# Designing a nanobody against a tail assembly chaperone

Target, a tail assembly chaperone: MTFEVPASQASIKQNQFEFKIPGERKGRSLPKMEFLPLGIRNRMAQAAKPLQAAEEAGRKPSDDELEAMGQVQLDLLERYSPGVTDALDETQLSALLVAWQEASGISVGE

Starting nanobody, numbered sequentially along its chain: QVQLVESGGGLVQAGGSLRLSCAASGSISSYFAMGWYRQAPGKQRELVAAIWLSGKIFYADSVKGRFTLSRDNAKNTVYLQMNSLKPEDTAVYYCNVELFRSYWGQGTQVTVSS

Structure prediction before any mutation:
């Protein structure tokens, strides 16, 4: 007998964030951040801690701290939208990440 | 990729005011943090004021109540209003944004004469 894990609520359309890349005819989607797997959310939270500490202390984050958070975010975008990190420049990727966060029920970096 | 252009520096008498501007090449609402640092000759660059993605604003103790940070998302510009200027505020002021890494403008000189 095999236990079947119930289907994720991430697959429900209302729990998807939809976006379009310039030059592409079809839209893309990502699960809203609150529906991401727990292990992924934990990695995001761990990468965010040094940035939150820098904010609370009124200090500049180090480049290593920024790169660690950036790498988690880029890996996540590629996981759910393959090719997106090759299709967009740095500013476009940042705008996408902010829009994804705003559409989601959780706040990154708070 | 990110380009920052500062303006608004100059020479001013003590007690005067200046408004610094920093125009960014991308949407400023997408940066993790934006702000101003300053560096006087022979000193380390220090944080003056910053606004975080959360909306929280930080001011260095030496400028609280005198400087005001604001932004205009439509113009992709952040401002530092500097009032009640002192000779100790004399420095090169640098715009800074934090994205996937730290980015800096070329700097704008502020000189406050006694």
């Amino acid at each position: 007998m095999t236990f079947e894990v119930p289907a994720s609520q991430a697959s429900i359309k209302q729990n998807q964030f939809e976006f379009k890349i310039p030059g592409e005819r079809k839209g893309r989607s990502l699960p809203k951040m609150e529906f991401l797997p727990l292990g992924i959310r934990n990695r995001m939270a761990q990468a965010a801690k040094p940035l939150q500490a820098a904010e609370e202390a009124g200090r500049k984050p180090s480049d290593d701290e920024l790169e660690a958070m950036g790498q988690v975010q880029l890996d996540l975008l590629e996981r759910y939208s393959p090719g997106v990190t090759d299709a967009l420049d740095e500013t476009q990727l940042s705008a996408l990440l902010v829009a994804w966060q705003e559409a989601s029920g959780i706040s990154v970096g708070e | 990729q990110v380009q920052l252009v500062e303006s608004g520096g100059g020479l001013v008498q003590a007690g005067g005011s200046l408004r610094l501007s920093c125009a960014a090449s991308g949407s400023i609402s997408s940066y993790f943090a934006m702000g101003w640092y300053r560096q006087a000759p022979g000193k380390q660059r220090e944080l003056v004021a910053a606004i975080w993605l959360s909306g929280k604003i930080f001011y260095a103790d030496s400028v609280k109540g005198r400087f005001t940070l604001s932004r205009d998302n439509a113009k992709n510009t952040v401002y530092l209003q500097m009032n009640s200027l002192k000779p100790e505020d004399t420095a090169v002021y640098y715009c800074n944004v934090e994205l996937f890494r730290s980015y800096w403008g070329q700097g704008t000189q502020v000189t406050v004469s006694s």

All structures and all effects of sequence changes described here come from computational prediction, not from measurement.

## Step 1

What happens when the binder's Gly26 goes to Phe, Ser54 to Arg and Phe100 to Asn? Gly26 in CDR1 grazes target Thr91, and Ser54 in CDR2 hydrogen-bonds to target Glu55. Phe100 in CDR3 lies against the target's Gly70, Leu74, Glu90, Leu93, Ser94 and Leu97.

Predicted binding is much weaker, and no reliable pose emerges. A small polar side chain probably covers this leucine-rich patch poorly, although the other substitutions may share the blame.

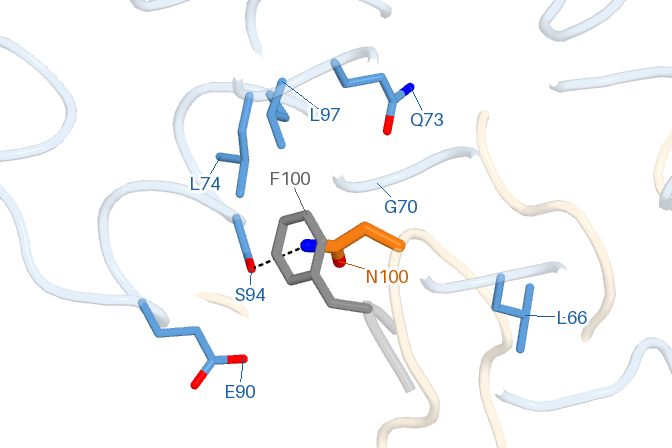
Phe100 to Asn near target Gly70, Leu74 and Leu97, with the old side chain gray, the new one orange and target residues blue. In every panel, a dashed line is a polar contact in that particular model; only those that persist from model to model count as bonds in the text.

## Step 2

The binder's Ser30, in CDR1, rests on target Ser94 and hydrogen-bonds to it through the backbone. How does Ser30 to Pro fare?

The substitution is predicted to be deleterious, leaving the pose uncertain. Proline has no amide hydrogen and restricts the backbone, which may keep the loop from settling against the target helix.

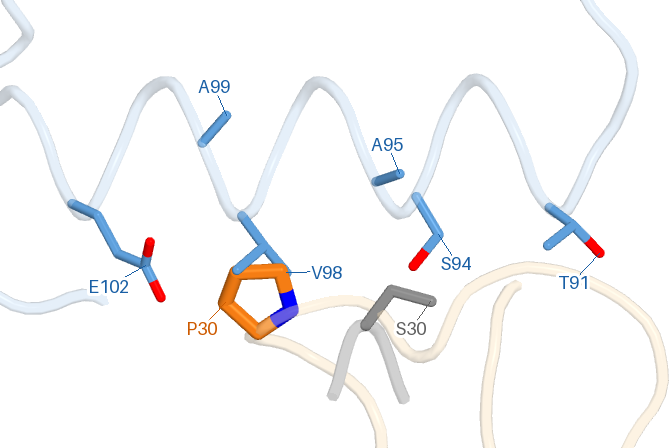
Ser30 to Pro near target Ser94 and Ala95, with the variant laid onto the earlier design's pose.

## Step 3

What about Ser30 to Tyr together with Glu98 to Met? The binder's Ser30 contacts target Ser94, while its Glu98, in CDR3, lies against target Lys60, Pro61 and Leu66.

The pair is predicted to be neutral, so the starting design remains the incumbent. Tyr30 keeps the backbone bond to target Ser94 and leans on target Ala95 and Val98. Met98 touches the same residues as the glutamate, suggesting that the charge matters little here.

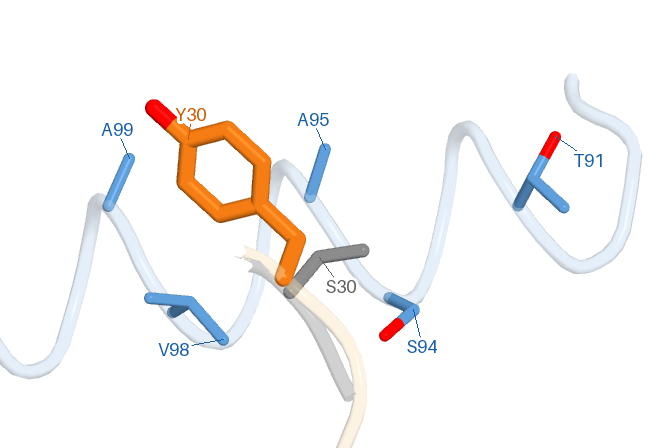
Ser30 to Tyr near target Ser94, Ala95 and Val98.

## Step 4

The binder's Ser54 bonds to target Glu55. In CDR3, Leu99 rests on target Glu90 and Ser94, and Arg101 skims target Asp63, Leu66 and Glu90. What follows from Ser54 to Thr, Leu99 to Arg and Arg101 to Val?

Predicted binding is weaker, with no dependable pose. Moving the positive charge and adding a branched residue beside the binder's Phe100 might disturb CDR3, but no substitution is isolated.

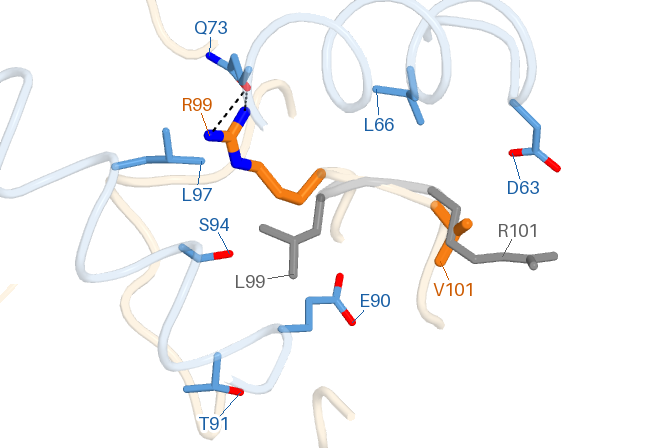
Leu99 to Arg and Arg101 to Val near target Asp63, Leu66, Glu90 and Ser94.

## Step 5

How does the binder respond to Phe32 to Leu, Glu98 to Val and Phe100 to Tyr? Phe32 in CDR1 touches target Leu51, Glu98 meets target Lys60, Pro61 and Leu66, and Phe100 covers the leucine-rich patch.

The combination is predicted to be deleterious, and the binder cannot be placed with confidence. Burying a hydroxyl among leucines could be costly, as could losing the ring at position 32.

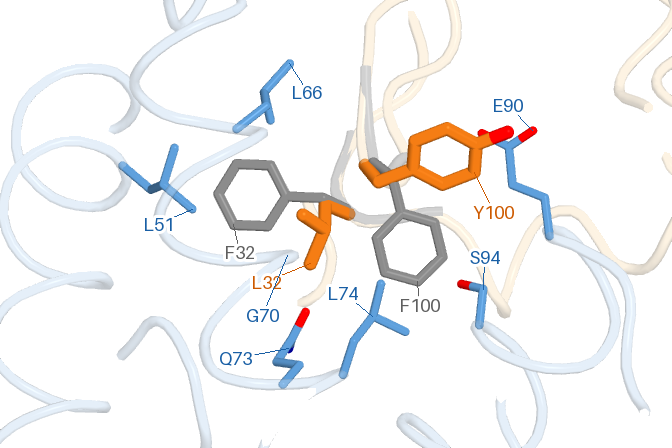
Phe100 to Tyr and Phe32 to Leu near target Leu51, Leu66 and Leu74, with the variant laid onto the earlier design's pose.

## Step 6

The binder's Trp52, in CDR2, lies on target Glu55 and Pro61. Its Ser102, in CDR3, hydrogen-bonds to target Lys60 and, through the backbone, to target Asp63. What do Trp52 to Lys and Ser102 to Asn do?

Predicted binding is much stronger, and this variant becomes the incumbent. Asn102 keeps the serine's bonds and adds bonds to target Asp63 and the backbone of target Pro61. An amide both donates and accepts hydrogen bonds, which suits this polar stretch. Lys52 hardly reaches target Glu55, so Asn102 looks the likelier cause, though it is not tested alone. Elsewhere, the binder's Phe100 gains a backbone bond with target Glu67, while Phe32 and Ser54 lose their contacts.

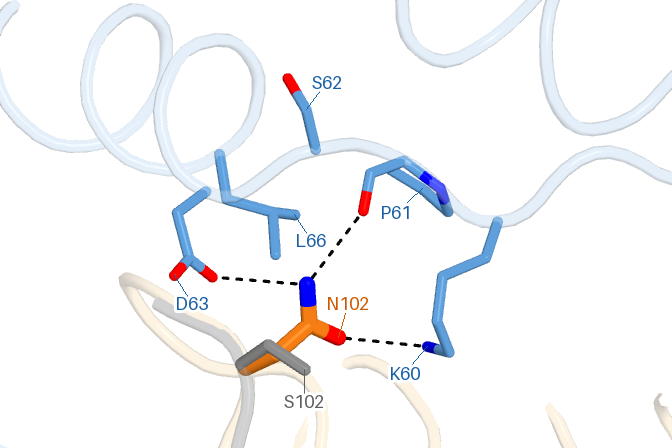
Ser102 to Asn near target Lys60, Pro61 and Asp63.

## Step 7

What results from Lys52 to Tyr, Glu98 to Ser and Phe100 to Trp? The binder's Lys52 grazes target Glu55, and its Glu98 now forms a salt bridge with target Lys60 while touching Pro61 and Leu66. Phe100 occupies the leucine-rich patch.

Together they are predicted to be beneficial, and all are carried forward. Tyr52 lies along target Glu55 and Gly58 and bonds to the backbone of target Arg59. Trp100 keeps the leucine contacts and bonds to the backbone of target Glu90. Both rings combine broad packing with a hydrogen-bond donor, which may explain the gain. Ser98 gives up the salt bridge and Ser30 loses its backbone bond, so neither seems essential. The binder's Phe32 and Ser54 regain their contacts.

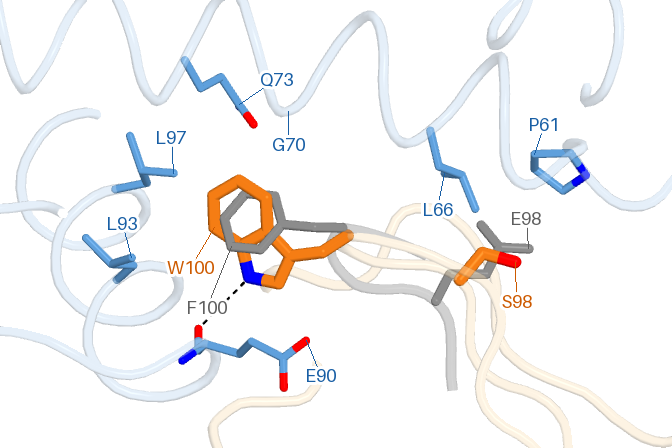
Phe100 to Trp and Glu98 to Ser near target Pro61, Leu66, Glu90 and Leu97.

## Step 8

The binder's Phe58, in CDR2, sits against target Glu55, Ala57 and Gly58. Does Phe58 to Tyr make a difference?

Predicted binding is about the same, and the incumbent stays. Tyr58 bonds to the backbone of target Glu55 and Glu56 but no longer packs against Ala57. The new bonds may merely replace bonds to water.

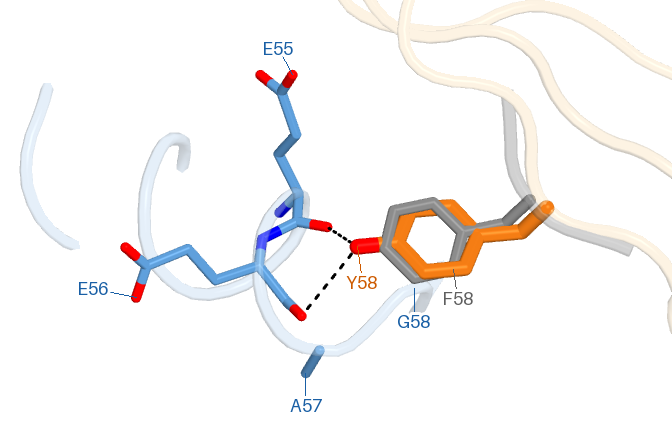
Phe58 to Tyr near target Glu55, Glu56, Ala57 and Gly58.

## Step 9

What is the effect of Leu53 to Gly, Lys56 to Tyr and Trp100 to Leu? In the binder's CDR2, Leu53 has no steady contact and Lys56 forms a salt bridge with target Glu56. Trp100 covers the leucine-rich patch and bonds to target Glu90.

The set is predicted to be strongly deleterious and yields no trustworthy pose. Leucine has neither the indole's breadth nor its donor. The removed salt bridge and a more flexible CDR2 could also contribute.

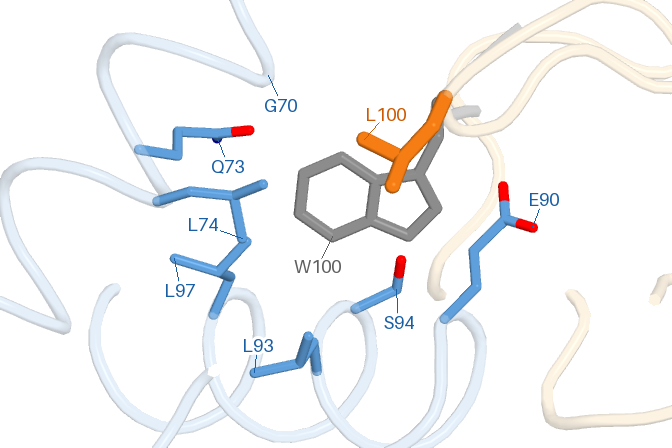
Trp100 to Leu near target Leu74, Glu90, Leu93 and Leu97.

## Step 10

The binder's Phe32 contacts target Leu51 and Pro61. In CDR3, Asn96 brushes target Lys60, and Tyr103 packs against and bonds to target Glu90. How do Phe32 to Ser, Asn96 to Asp and Tyr103 to His fare?

Predicted binding is far weaker. Asp96 gains a salt bridge with target Lys60 and His103 still bonds to target Glu90, but Ser32 has no steady contact. The binder's Tyr52 and Ser98 also lose some packing. The new charge pair probably cannot make up for the lost aromatic surface.

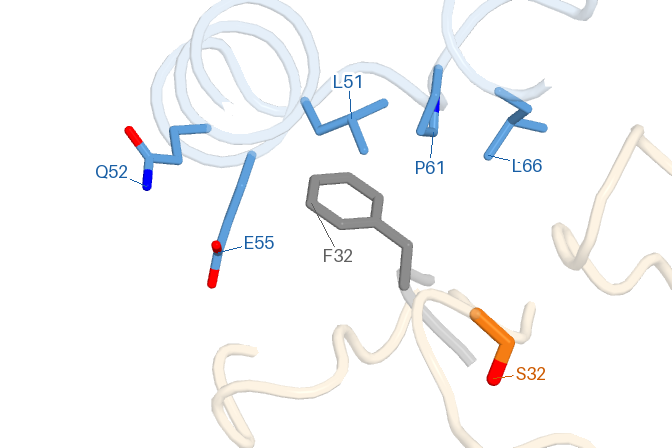
Phe32 to Ser near target Leu51 and Pro61.

## Step 11

What does Phe32 to Tyr do on its own, given that the binder's Phe32 rests on target Leu51 and Pro61?

Predicted binding is stronger, and Tyr32 joins the incumbent. The ring packs against target Leu51 and Leu66, and the residue now hydrogen-bonds to target Gln73. This single substitution earns the credit, probably because it keeps a hydrophobic face while giving its hydroxyl a partner.

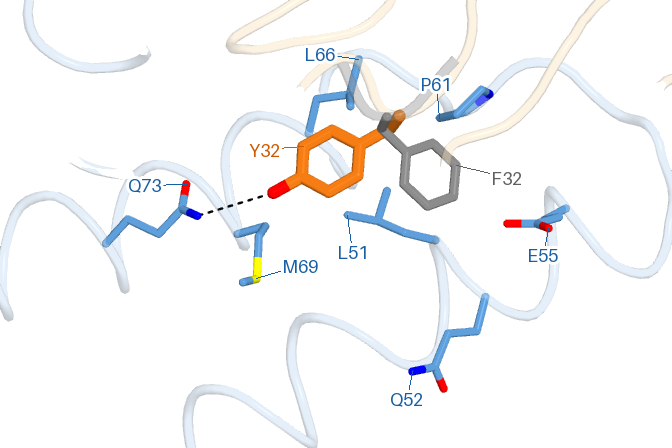
Phe32 to Tyr near target Leu51, Leu66 and Gln73.

## Step 12

The binder's Lys56 now only skims target Glu55 and Glu56. Ser98 touches target Pro61 and Leu66, and Leu99 grazes target Leu66 and Ser94. What comes of Lys56 to Arg, Ser98 to Leu and Leu99 to Ile?

These substitutions are predicted to be highly deleterious, with no convincing pose. Leu98 may crowd the present interface, or Ile99 may reshape CDR3. The contacts do not settle the matter.

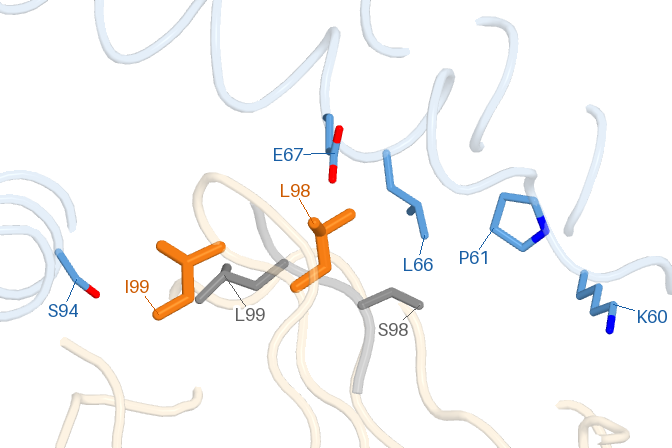
Ser98 to Leu and Leu99 to Ile near target Pro61, Leu66 and Ser94.

## Step 13

How do Tyr52 to Ile, Ser54 to Asn and Arg101 to Ile affect the binder? Tyr52 packs on target Glu55 and Gly58 and bonds to the backbone of Gly58 and Arg59. Ser54 bonds to target Glu55, and Arg101 lightly touches target Asp63, Leu66, Glu67 and Glu90.

Predicted binding is much weaker, and the pose is unresolved. Isoleucine's side chain cannot make the tyrosine's hydrogen bonds. Removing a positive charge near acidic target residues may add to the cost.

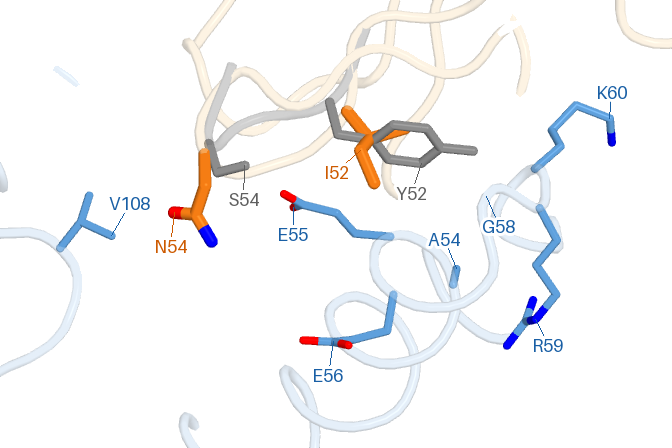
Tyr52 to Ile and Ser54 to Asn near target Glu55, Gly58 and Arg59, with the variant laid onto the earlier design's pose.

## Step 14

The binder's Ser98 sits against target Pro61 and Leu66. What happens with Ser98 to Asn alone?

It is predicted to be strongly deleterious. Asn98 keeps those contacts and even bonds to target Lys60. However, the binder's Ala33 loses target Pro61, and its Tyr52 loses target Gly58 while moving against Arg59. The amide may unsettle the fit of this target loop. Size alone is an incomplete explanation, since glutamate and methionine fit here in earlier designs.

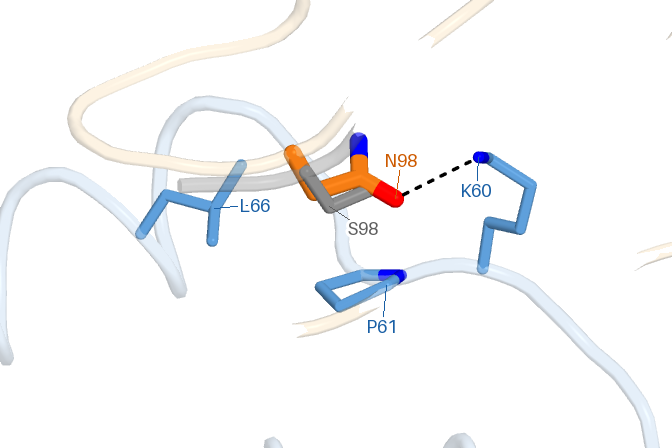
Ser98 to Asn near target Lys60, Pro61 and Leu66.

## Step 15

What follows from Tyr32 to Arg and Tyr52 to Leu? The binder's Tyr32 contacts target Leu51, Leu66 and Gln73, while Tyr52 holds target Glu55, Gly58 and Arg59.

Predicted binding is far weaker, and the binder shifts on the target. Arg32 bonds to target Gln73 but loses the leucine packing, and Leu52 ends up against target Glu90 and Thr91. The tyrosines probably help to fix the binder's orientation.

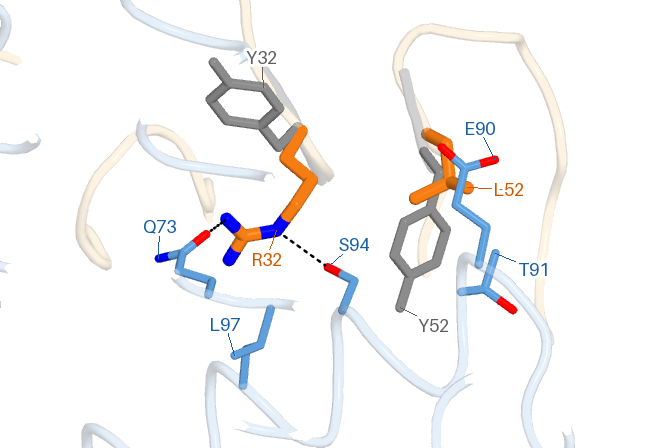
Tyr52 to Leu and Tyr32 to Arg near target Gln73, Glu90 and Thr91, with the old binder laid onto the new pose.

## Step 16

The binder's Tyr32 engages target Leu51, Leu66 and Gln73, and its Asn102 touches target Lys60 and bonds to Pro61 and Asp63. What is the result of Tyr32 to Ser with Asn102 to Tyr?

The pair is predicted to be very deleterious, and no credible pose remains. Serine is probably too short to reach the leucines, as in step 10. A bulky ring at position 102 is also unlikely to reproduce the amide's bonds.

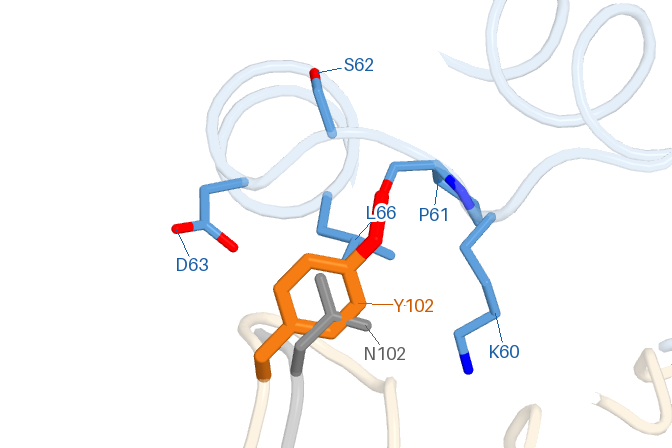
Asn102 to Tyr near target Lys60, Pro61 and Asp63.

## Step 17

How does the binder fare with Tyr52 to Phe and Ser98 to Glu? Tyr52 packs on target Glu55 and Gly58 and bonds to the backbone of Gly58 and Arg59. Ser98 meets target Pro61 and Leu66.

Predicted binding is much weaker. Phe52 retains only target Glu55, and Glu98 touches Pro61 and Leu66 without recovering its former salt bridge. The missing hydroxyl is a plausible cause. Yet the binder's Ala33 loses target Pro61, as in step 14, so position 98 may contribute too.

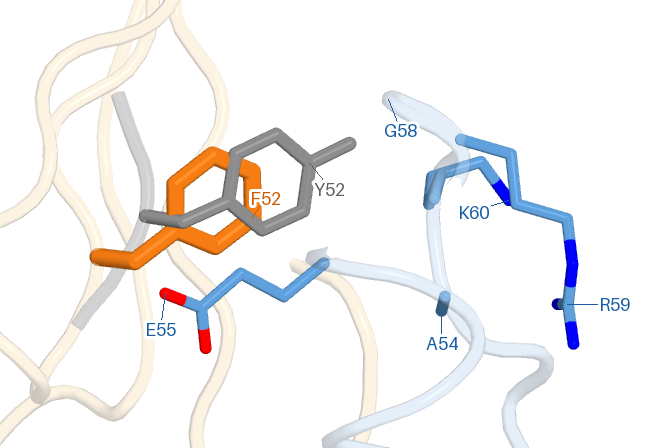
Tyr52 to Phe near target Glu55, Gly58 and Arg59.

## Step 18

The binder's Gly26 grazes target Thr91, Ser54 bonds to target Glu55, and Phe58 lies on target Glu55, Ala57 and Gly58. What do Gly26 to Lys, Ser54 to Thr and Phe58 to Tyr do together?

They are predicted to be neutral, and none is kept. Lys26 forms a salt bridge with target Asp89, Thr54 engages target Glu55 more closely, and Tyr58 repeats its bonds from step 8. The binder's Ser30 loses its bond to target Ser94. Extra polar contacts, probably exposed to water, seem to bring little net gain.

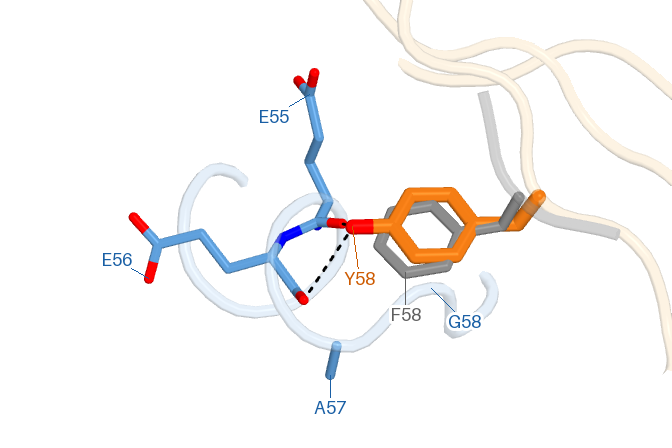
Phe58 to Tyr near target Glu55, Glu56, Ala57 and Gly58.

## Step 19

What happens with Ser54 to Asn, Trp100 to Phe and Arg101 to Ser? The binder's Ser54 bonds to target Glu55, Trp100 covers the leucine-rich patch and bonds to target Glu90, and Arg101 skims target Asp63, Leu66, Glu67 and Glu90.

Predicted binding is far weaker, and the pose moves. Phe100 touches only target Gly70, while Asn54 and Ser101 have no steady contacts. Phenylalanine covered this patch in earlier designs, so the loss probably involves the other substitutions as well.

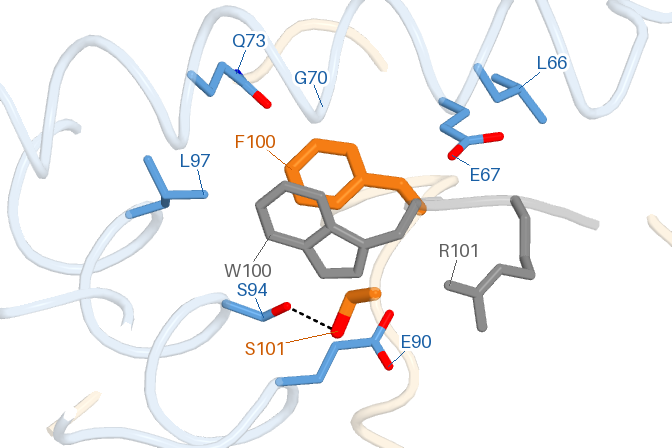
Trp100 to Phe and Arg101 to Ser near target Gly70, Glu90 and Leu97.

## What this target wants from a binder

The best design is the incumbent from step 11. It carries Phe32 to Tyr, Trp52 to Tyr, Glu98 to Ser, Phe100 to Trp and Ser102 to Asn. Its modelled interface is confident, and its predicted binding is much stronger than at the start.

Final sequence: QVQLVESGGGLVQAGGSLRLSCAASGSISSYYAMGWYRQAPGKQRELVAAIYLSGKIFYADSVKGRFTLSRDNAKNTVYLQMNSLKPEDTAVYYCNVSLWRNYWGQGTQVTVSS

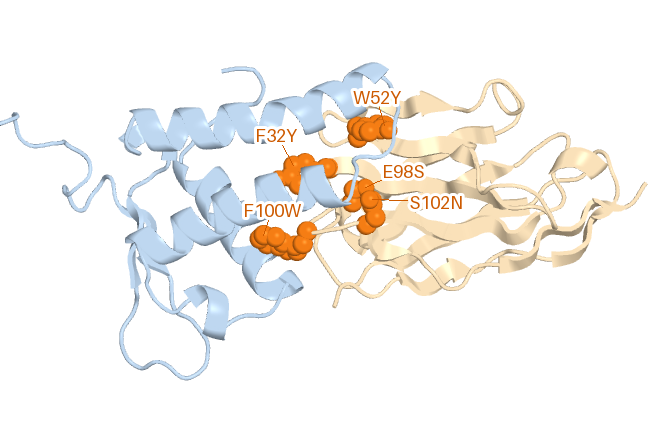
The whole final complex, with the target pale blue, the binder pale orange and side chains that differ from the start as orange spheres.

The predictions favor aromatic side chains that also make hydrogen bonds. The binder's Trp100 covers target Leu74, Leu93 and Leu97 and bonds to the Glu90 backbone. Tyr32 joins target Leu51 and Leu66 to Gln73, and Tyr52 holds the backbone of target Gly58 and Arg59. Of these, only Tyr32 has its benefit isolated.

Around target Lys60, Pro61 and Asp63, the predictions favor compact polar side chains, with Asn at binder position 102 and Ser at 98. A small hydroxyl residue at binder position 54 suits target Glu55, and position 58 accepts Phe or Tyr.

The predictions disfavor Pro at binder position 30 and Asn at 98. Variants that remove the ring at 32 or 100, or replace Tyr52 or Arg101, also do poorly, though always alongside other substitutions. Extra salt bridges and hydrogen bonds at the rim bring no clear predicted gain, so preserving the central packing comes first.